Student: A loop tyrosine stands out at this site on the N-terminal domain of Anthopleura japonica arginine kinase.

The target is: KKRSVFPEVLKNPEVKSLLRKYLTPELFDSLKDKKTAKGISLYDCINSGVENLDSSCGVYAGDEECYTLFAPLFDKIVEDYHS

The starting 94-residue minibinder is: QEIELEKGPGAKEEEKIKDGRKAIELPFILKINGKEVELLVMMMVEVDNKEEEKEEIIKHLDALKRYFNKILKKKGFSEKDIEEVLKLAKKLLN

Predicted structure:
């Protein structure tokens, strides 16, 4: 399934979103198989940013558990946005 | 000490996702003694249900409390001030 493979568009340095800045193939692989109790995956949180490369952020929590389950990504983005 | 909270002017809904959900970037602007701090909620929510949307935003605010605590403490705000900010954010959503 394509959602198990790191999105190639995020390897393009012209993509300036916080998603591209912080999601590495390594981080993606470590989180891609995790799901919240409601069934939300990492890809559910990044899909908008993958489809819309001009997003400023590009990562959106599908439910409130995402902030904990996917903390290695969310922590970096929230910190950068508020710095 | 004056504490005000309002929705930021940069509130944004990104393009709707085909399965009936939308991405929301919702900045809250905190004003304390003439200083402004922006606090961002970034979430996906079901379209066309404003009551459910408010409930989800509140859940996300509660889940983001640890980030907001960290941000506001760096700006010199006390734990009591931070709790007041979260109460104001919840009131703003009504």
């Amino acid at each position: 399934k394509k959602r198990s493979v790191f999105p190639e568009v995020l390897k393009n340095p012209e993509v300036k979103s916080l998603l591209r800045k912080y999601l590495t193939p390594e981080l993606f692989d470590s989180l891609k198989d995790k799901k919240t109790a409601k069934g939300i995956s990492l890809y559910d949180c990044i899909n908008s940013g993958v489809e819309n490369l001009d997003s400023s952020c590009g990562v959106y929590a599908g439910d409130e558990e995402c902030y904990t389950l996917f903390a290695p990504l969310f922590d970096k983005i929230v910190e950068d946005y508020h710095s | 000490q004056e504490i005000e909270l309002e929705k930021g002017p940069g509130a944004k809904e990104e393009e709707k996702i085909k399965d009936g959900r939308k991405a929301i970037e919702l900045p809250f602007i905190l004003k304390i003694n003439g200083k402004e701090v922006e606090l961002l909620v970034m979430m996906m929510v079901e379209v066309d249900n404003k009551e459910e949307e408010k409930e989800e935003i509140i859940k996300h605010l509660d889940a983001l409390k640890r980030y907001f605590n960290k941000i506001l403490k760096k700006k010199g705000f006390s734990e009591k001030d931070i709790e007041e900010v979260l109460k104001l954010a919840k009131k703003l959503l009504n």

How do they meet?

Tutor: That tyrosine, target Y60, lies against the binder's strands, while the binder's helix covers target Y67, D75 and V78. Both chains have a Y67, so watch which is meant. All structures and outcomes here come from computation, not measurement. Each trial changes the parent, the best binder so far.

Student: Binder K59 rests on target E64, and binder Y67 touches target V78 and hydrogen-bonds to D75. Does K59R+Y67W improve or worsen binding?

Tutor: Neither; it is predicted to be neutral, so the parent stays. Arginine adds a salt bridge to target E64, and tryptophan keeps the D75 bond while reaching E79. Lost strand contacts with target Y60 and G62 may offset that.

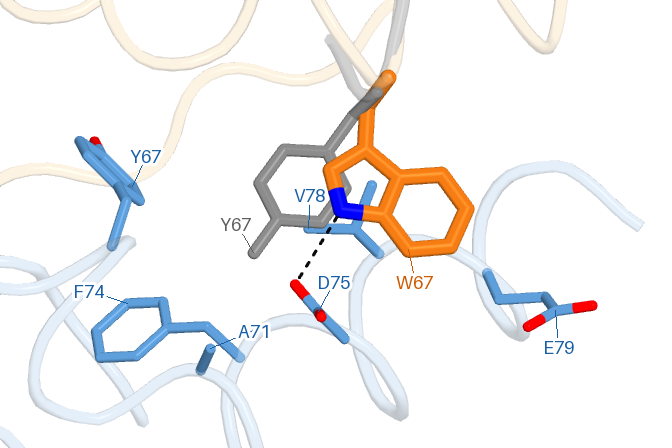
Y67W near target D75, V78 and E79, with the old side chain gray, the new one orange and target residues blue. Each close-up shows one of several predicted models, with close polar atoms joined by dashes; the text counts only contacts that most of the models share.

Student: In the strands, binder E25 hydrogen-bonds to target Y60, and M44 lies against target Y60 and G62. Is E25Y+M44K a gain, loss or wash?

Tutor: A predicted wash, and not kept. The new tyrosine bonds to target Y81 instead. Lysine retains Y60 contact and the backbone bond to target A61, which may explain the tolerance.

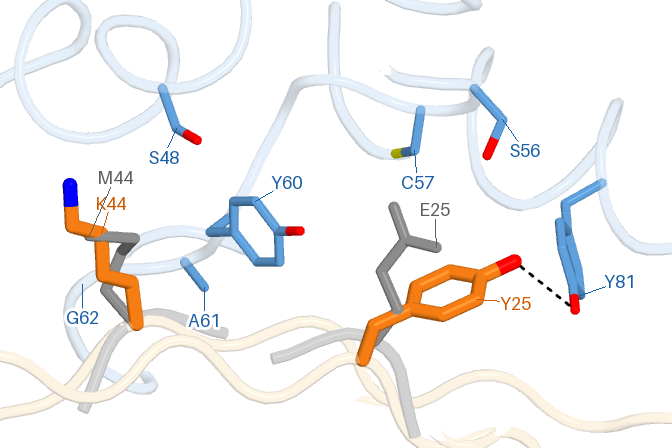
E25Y+M44K with target Y60, A61, G62 and Y81.

Student: Binder L40 touches target Y81, and I71, in the helix, touches target H82. Is the binder worse after L40F+I71L?

Tutor: No, it should bind about the same, and the parent stands. Both replacements are hydrophobic and keep the same partners.

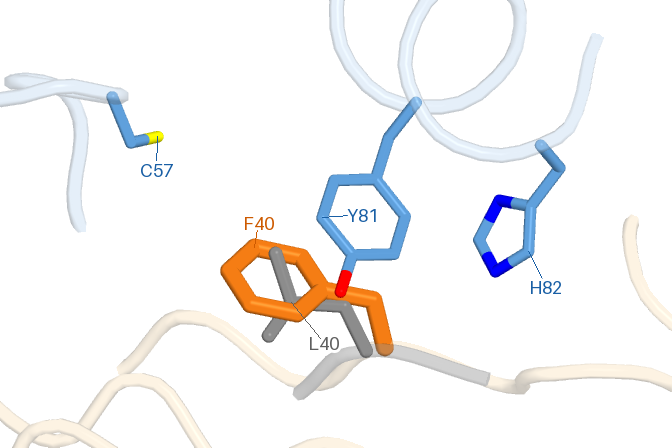
L40F with target C57, Y81 and H82.

Student: In the helix, L64 meets target Y67, while binder Y67 bonds to target D75. Does L64F+Y67I help or hurt?

Tutor: Neither, by prediction, so it is dropped. Phenylalanine also reaches target V78; isoleucine keeps its packing but cannot hydrogen-bond to D75. The two effects may cancel.

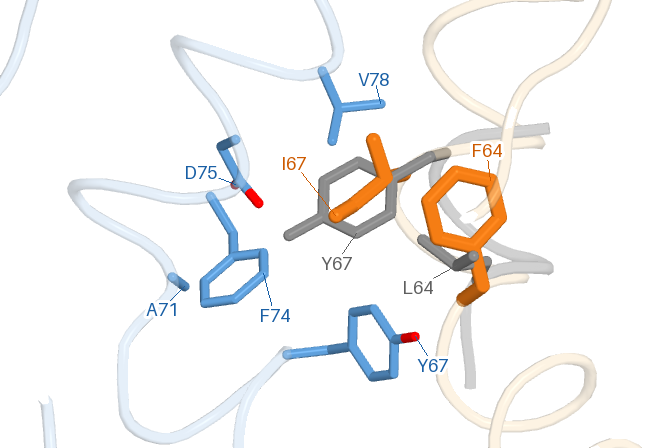
L64F+Y67I with target Y67, D75 and V78.

Student: Binder K12, on a strand, has no steady partner, and L64 still meets target Y67. Quick check on K12Y+L64M: gain, loss or wash?

Tutor: A computed gain, making this the parent. Flexible methionine spans target Y67 and V78, while the tyrosine only grazes target Y60. Extra packing may help, but phenylalanine also reached V78 in a neutral pair, and neither change is isolated.

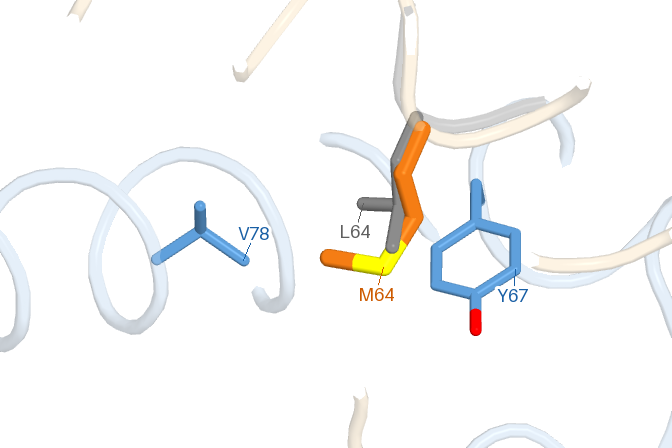
L64M with target Y67 and V78.

Student: Neither binder A11, on a strand, nor I17, in a loop, has a lasting target contact. Is binding worse after A11K+I17E?

Tutor: No, it is predicted to be better, and both carry forward. E17 forms salt bridges with target K2 and R3 and a backbone bond to E51, despite that residue's like charge. Binder E13 gains contacts with target S48 and N52. K11 finds no partner, so charge pairing is the likelier explanation, though unproven.

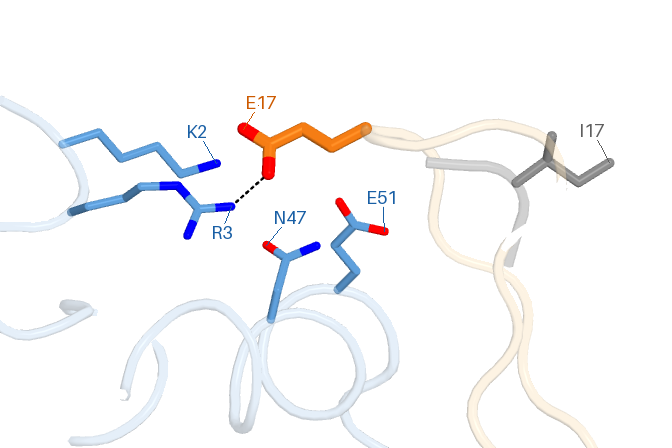
I17E with target K2, R3, N47 and E51, the old binder laid onto the new pose.

Student: Binder loop residue K16 leans on target E51 and bonds to it through the backbone; R21, on a strand, just brushes target D44. Does K16N+R21K improve or worsen things?

Tutor: It slightly worsens predicted binding, so the parent stays. The shorter asparagine hardly reaches E51, and K21 only skims target I40 and G62. Losing the hold on E51, along with binder E13's contacts, may be the cost.

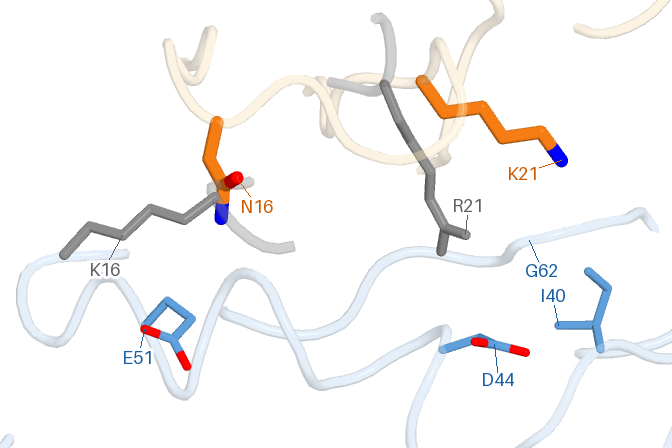
K16N+R21K with target I40, D44, E51 and G62.

Student: Binder M42 extends from a strand to target C57, Y60, F74, I77 and V78. Is M42Q a gain, loss or wash?

Tutor: A predicted loss, and discarded. Glutamine bonds to the backbone of target V59 but gives up F74, I77 and V78. A polar amide probably suits that hydrophobic cluster poorly.

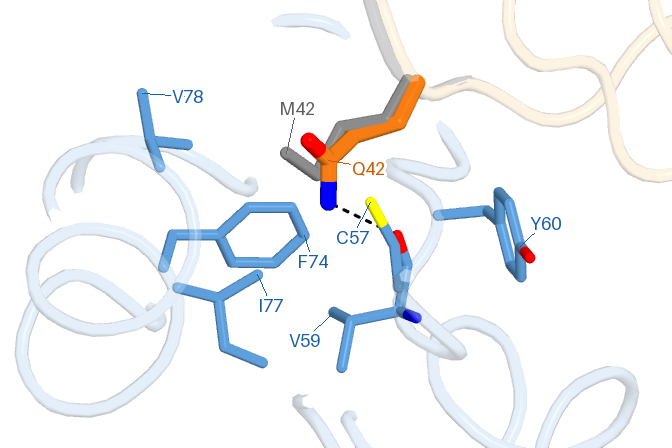
M42Q with target V59, Y60, F74, I77 and V78.

Student: Binder strand residue E15 hydrogen-bonds to target N47 and the S48 backbone. Is E15W worse than the parent?

Tutor: Yes, it is expected to bind worse. Tryptophan spreads over target S48, N52, S55 and Y60 but loses both bonds, and binder E13 loses contacts too. This polar patch seems to favor hydrogen bonding over bulk, so E15 stays.

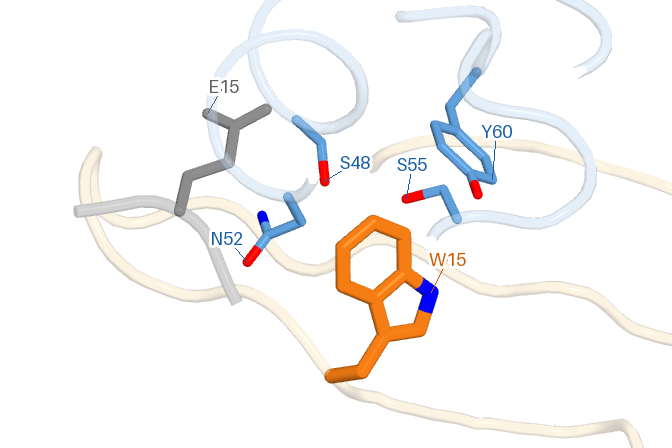
E15W with target S48, N52, S55 and Y60, the old binder laid onto the new pose.

Student: In the binder's helix, H60 nestles against target A61, D63 and Y67, hydrogen-bonding to that tyrosine. Does H60M improve or worsen binding?

Tutor: It worsens it in the prediction, so H60 stays. Methionine keeps those neighbors and adds target E64, but loses the hydrogen bond, which apparently matters more than the added packing.

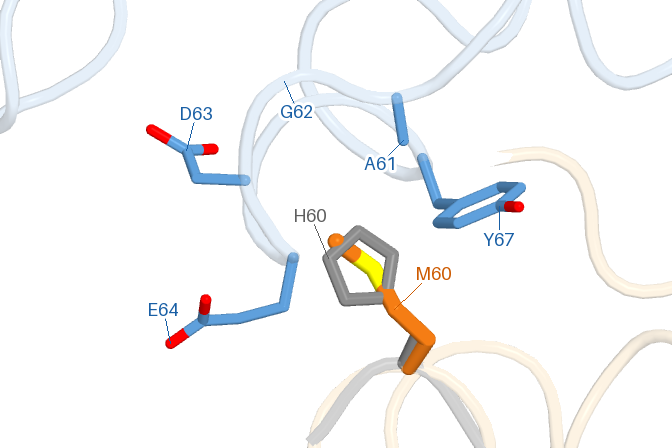
H60M with target A61, D63, E64 and Y67.

Student: Binder E25 bonds to target Y60 and the C57 backbone, while M43, on a strand, scarcely meets target Y60, A61 and Y67. Gain, loss or wash for E25L+M43W?

Tutor: A large predicted loss, and rejected. Leucine keeps the packing without either bond, and tryptophan still makes little contact. Since E25Y was tolerated in an earlier pair, bulk at position 43 may be disturbing the binder itself, though the contacts cannot show that.

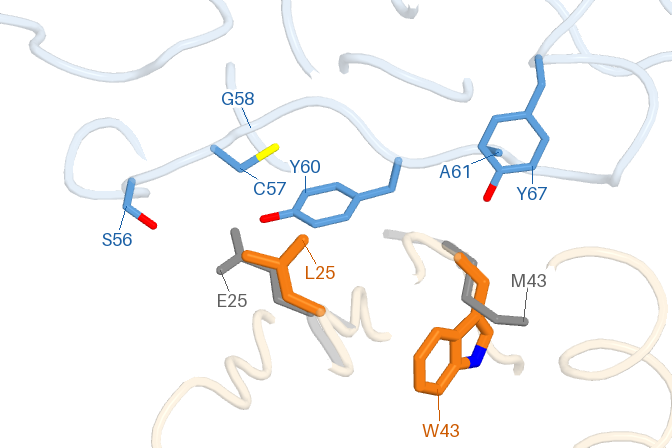
E25L+M43W with target C57, Y60, A61 and Y67.

Student: Back at binder H60, with its bond to target Y67, does H60F make a worse binder?

Tutor: Yes, far worse as modelled, so the parent stands. Phenylalanine touches the same residues as methionine and likewise lacks the bond. Its larger, rigid ring may fit this partly polar spot even less well.

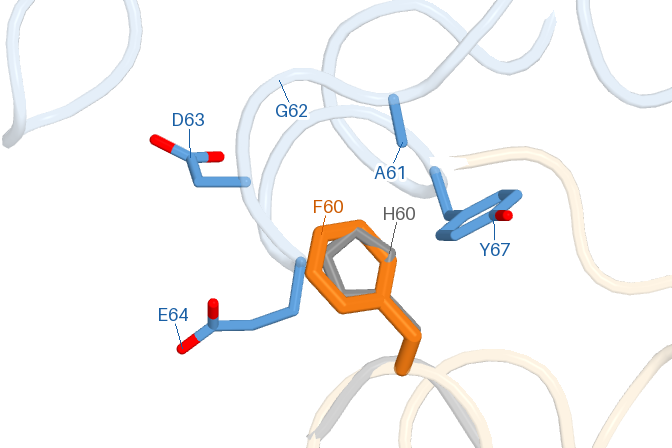
H60F with target A61, D63, E64 and Y67.

Student: Binder Y67 now touches target Y67, F74 and V78 and bonds to D75; binder I71 meets target H82. Does Y67L+I71Q help or hurt?

Tutor: It hurts predicted binding and is dropped. Leucine loses F74 and the D75 bond, while glutamine keeps H82. Binder E17's salt bridges also disappear. Y67I lost the D75 bond in a neutral pair, so that bond alone may not explain this.

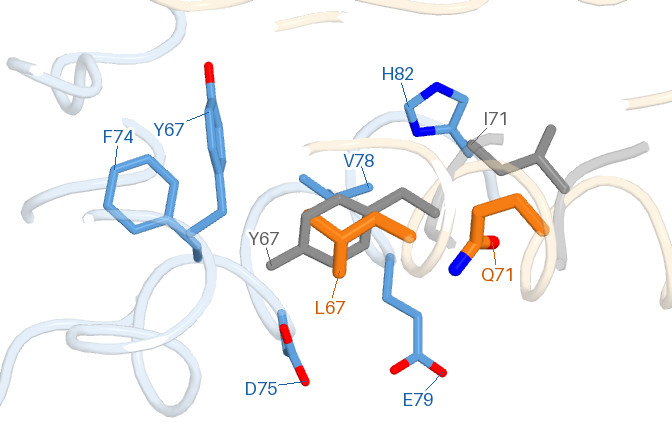
Y67L+I71Q with target Y67, F74, D75, V78 and H82.

Student: Binder G10 sits in a loop with no steady target contact. Is G10P a gain, loss or wash?

Tutor: A predicted gain, and the new parent. Proline makes no steady contact either, so the interface offers no explanation. It restricts the backbone far more than glycine does, and might steady the loop.

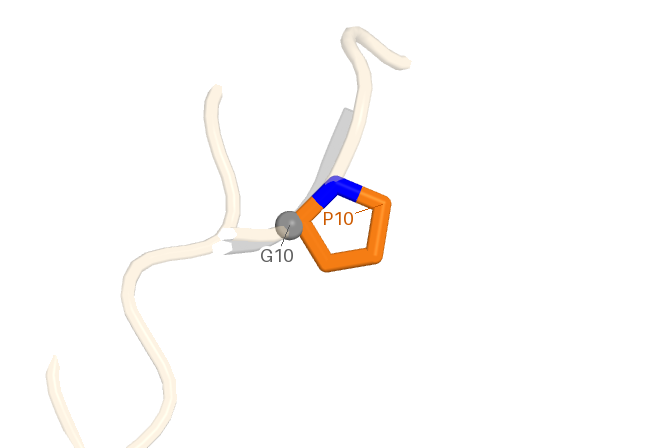
G10P, with no target residue close enough to draw.

Student: Binder Y67 still has its D75 bond and its packing on the target's helices. Is Y67W alone worse than the parent?

Tutor: Yes, it is computed to bind worse, so tyrosine stays. Tryptophan keeps the same partners, but binder A63 loses target E64, and binder R66 loses its bond to the target Y67 backbone. The bigger ring may unsettle its neighbors here, although it was tolerated alongside K59R in the starting design.

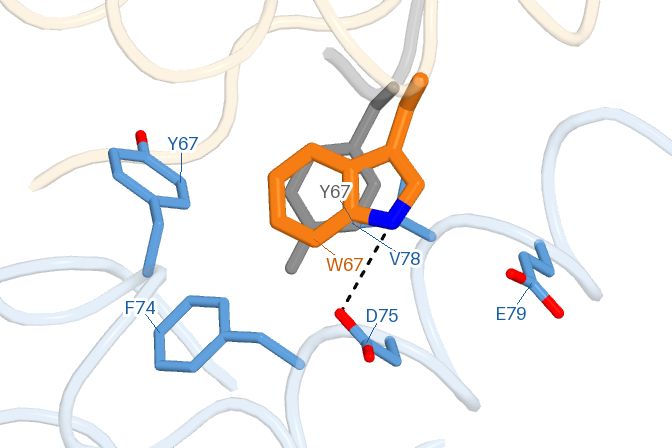
Y67W with target Y67, F74, D75 and V78.

Student: In the binder's helix, I58 has no steady partner, and K59 lies on target E64, near positively charged target K38. Does I58L+K59R improve or worsen binding?

Tutor: It worsens modelled binding and is not kept. L58 stays out of contact, while arginine again bridges to E64 and remains near K38. Contacts shift around binder E13 and E15, but the cause is unclear. Neither trial with this added salt bridge comes out ahead.

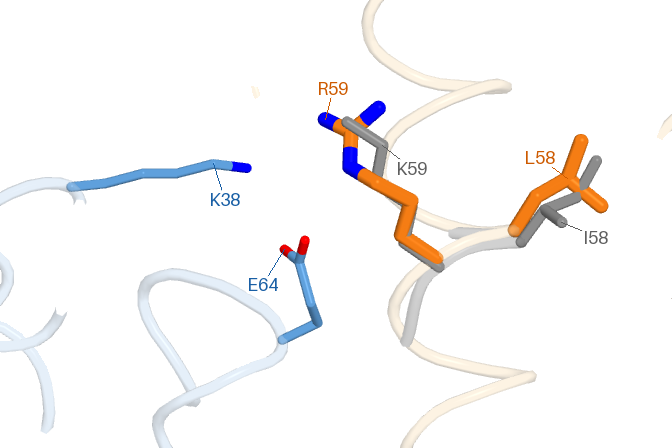
I58L+K59R with target K38 and E64.

Student: Binder E25 now bonds to target S56 and Y60, and M43 still only brushes the target. Gain, loss or wash for E25K+M43P?

Tutor: A predicted loss, so the parent stays. Lysine keeps S56 but leaves target C57 and Y60 for Y81. Proline makes little contact and, lacking a backbone NH, may disrupt its strand. Either change could be responsible.

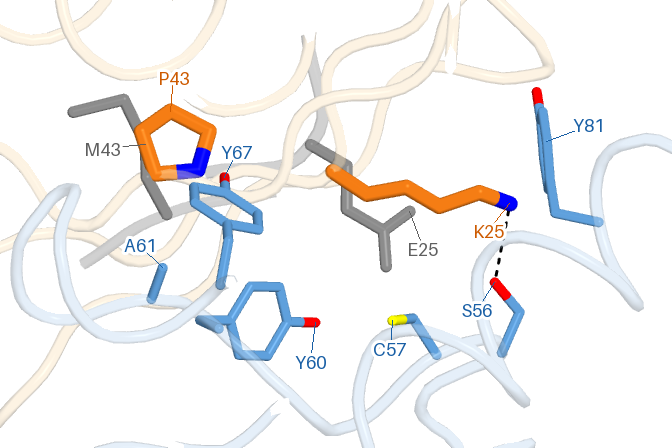
E25K+M43P with target S56, C57, Y60, A61 and Y81.

Student: Which design is best overall?

Tutor: The one carrying G10P+A11K+K12Y+I17E+L64M, predicted to bind far better than the start, with a confidently modelled interface: QEIELEKGPPKYEEEKEKDGRKAIELPFILKINGKEVELLVMMMVEVDNKEEEKEEIIKHLDAMKRYFNKILKKKGFSEKDIEEVLKLAKKLLN

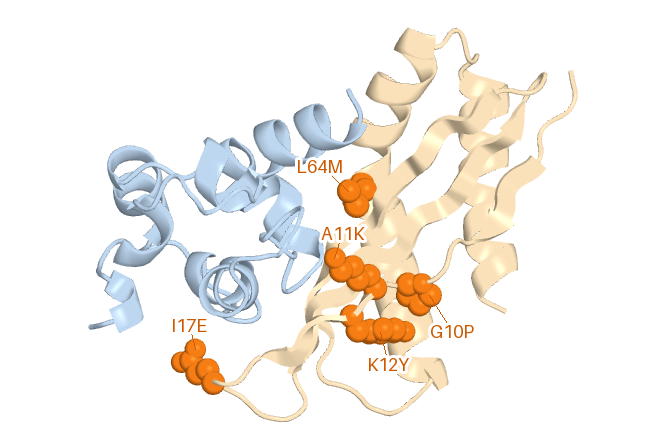
The final complex, with the target pale blue, the binder pale orange and side chains that differ from the start as orange spheres.

Student: So what does this target want from a binder?

Tutor: The predictions favor a strand whose backbone pairs with target A61 at binder positions 42 and 44, with hydrophobic M42 reaching target Y60, I77 and V78. In the binder's helix, they favor H60 bonded to target Y67, a hydrophobic residue such as methionine at 64, and tyrosine at 67 against target D75 and V78. They also favor glutamate at 15 beside target N47 and S48, proline at loop position 10 and, on evidence from a paired change, glutamate at 17 facing target K2 and R3.

They argue against a polar amide at 42, nonpolar replacements at 60, tryptophan at 15 or 67, and changing 25 and 43 together. Extra packing does not make up for lost hydrogen bonds at 15 or 60 in these predictions.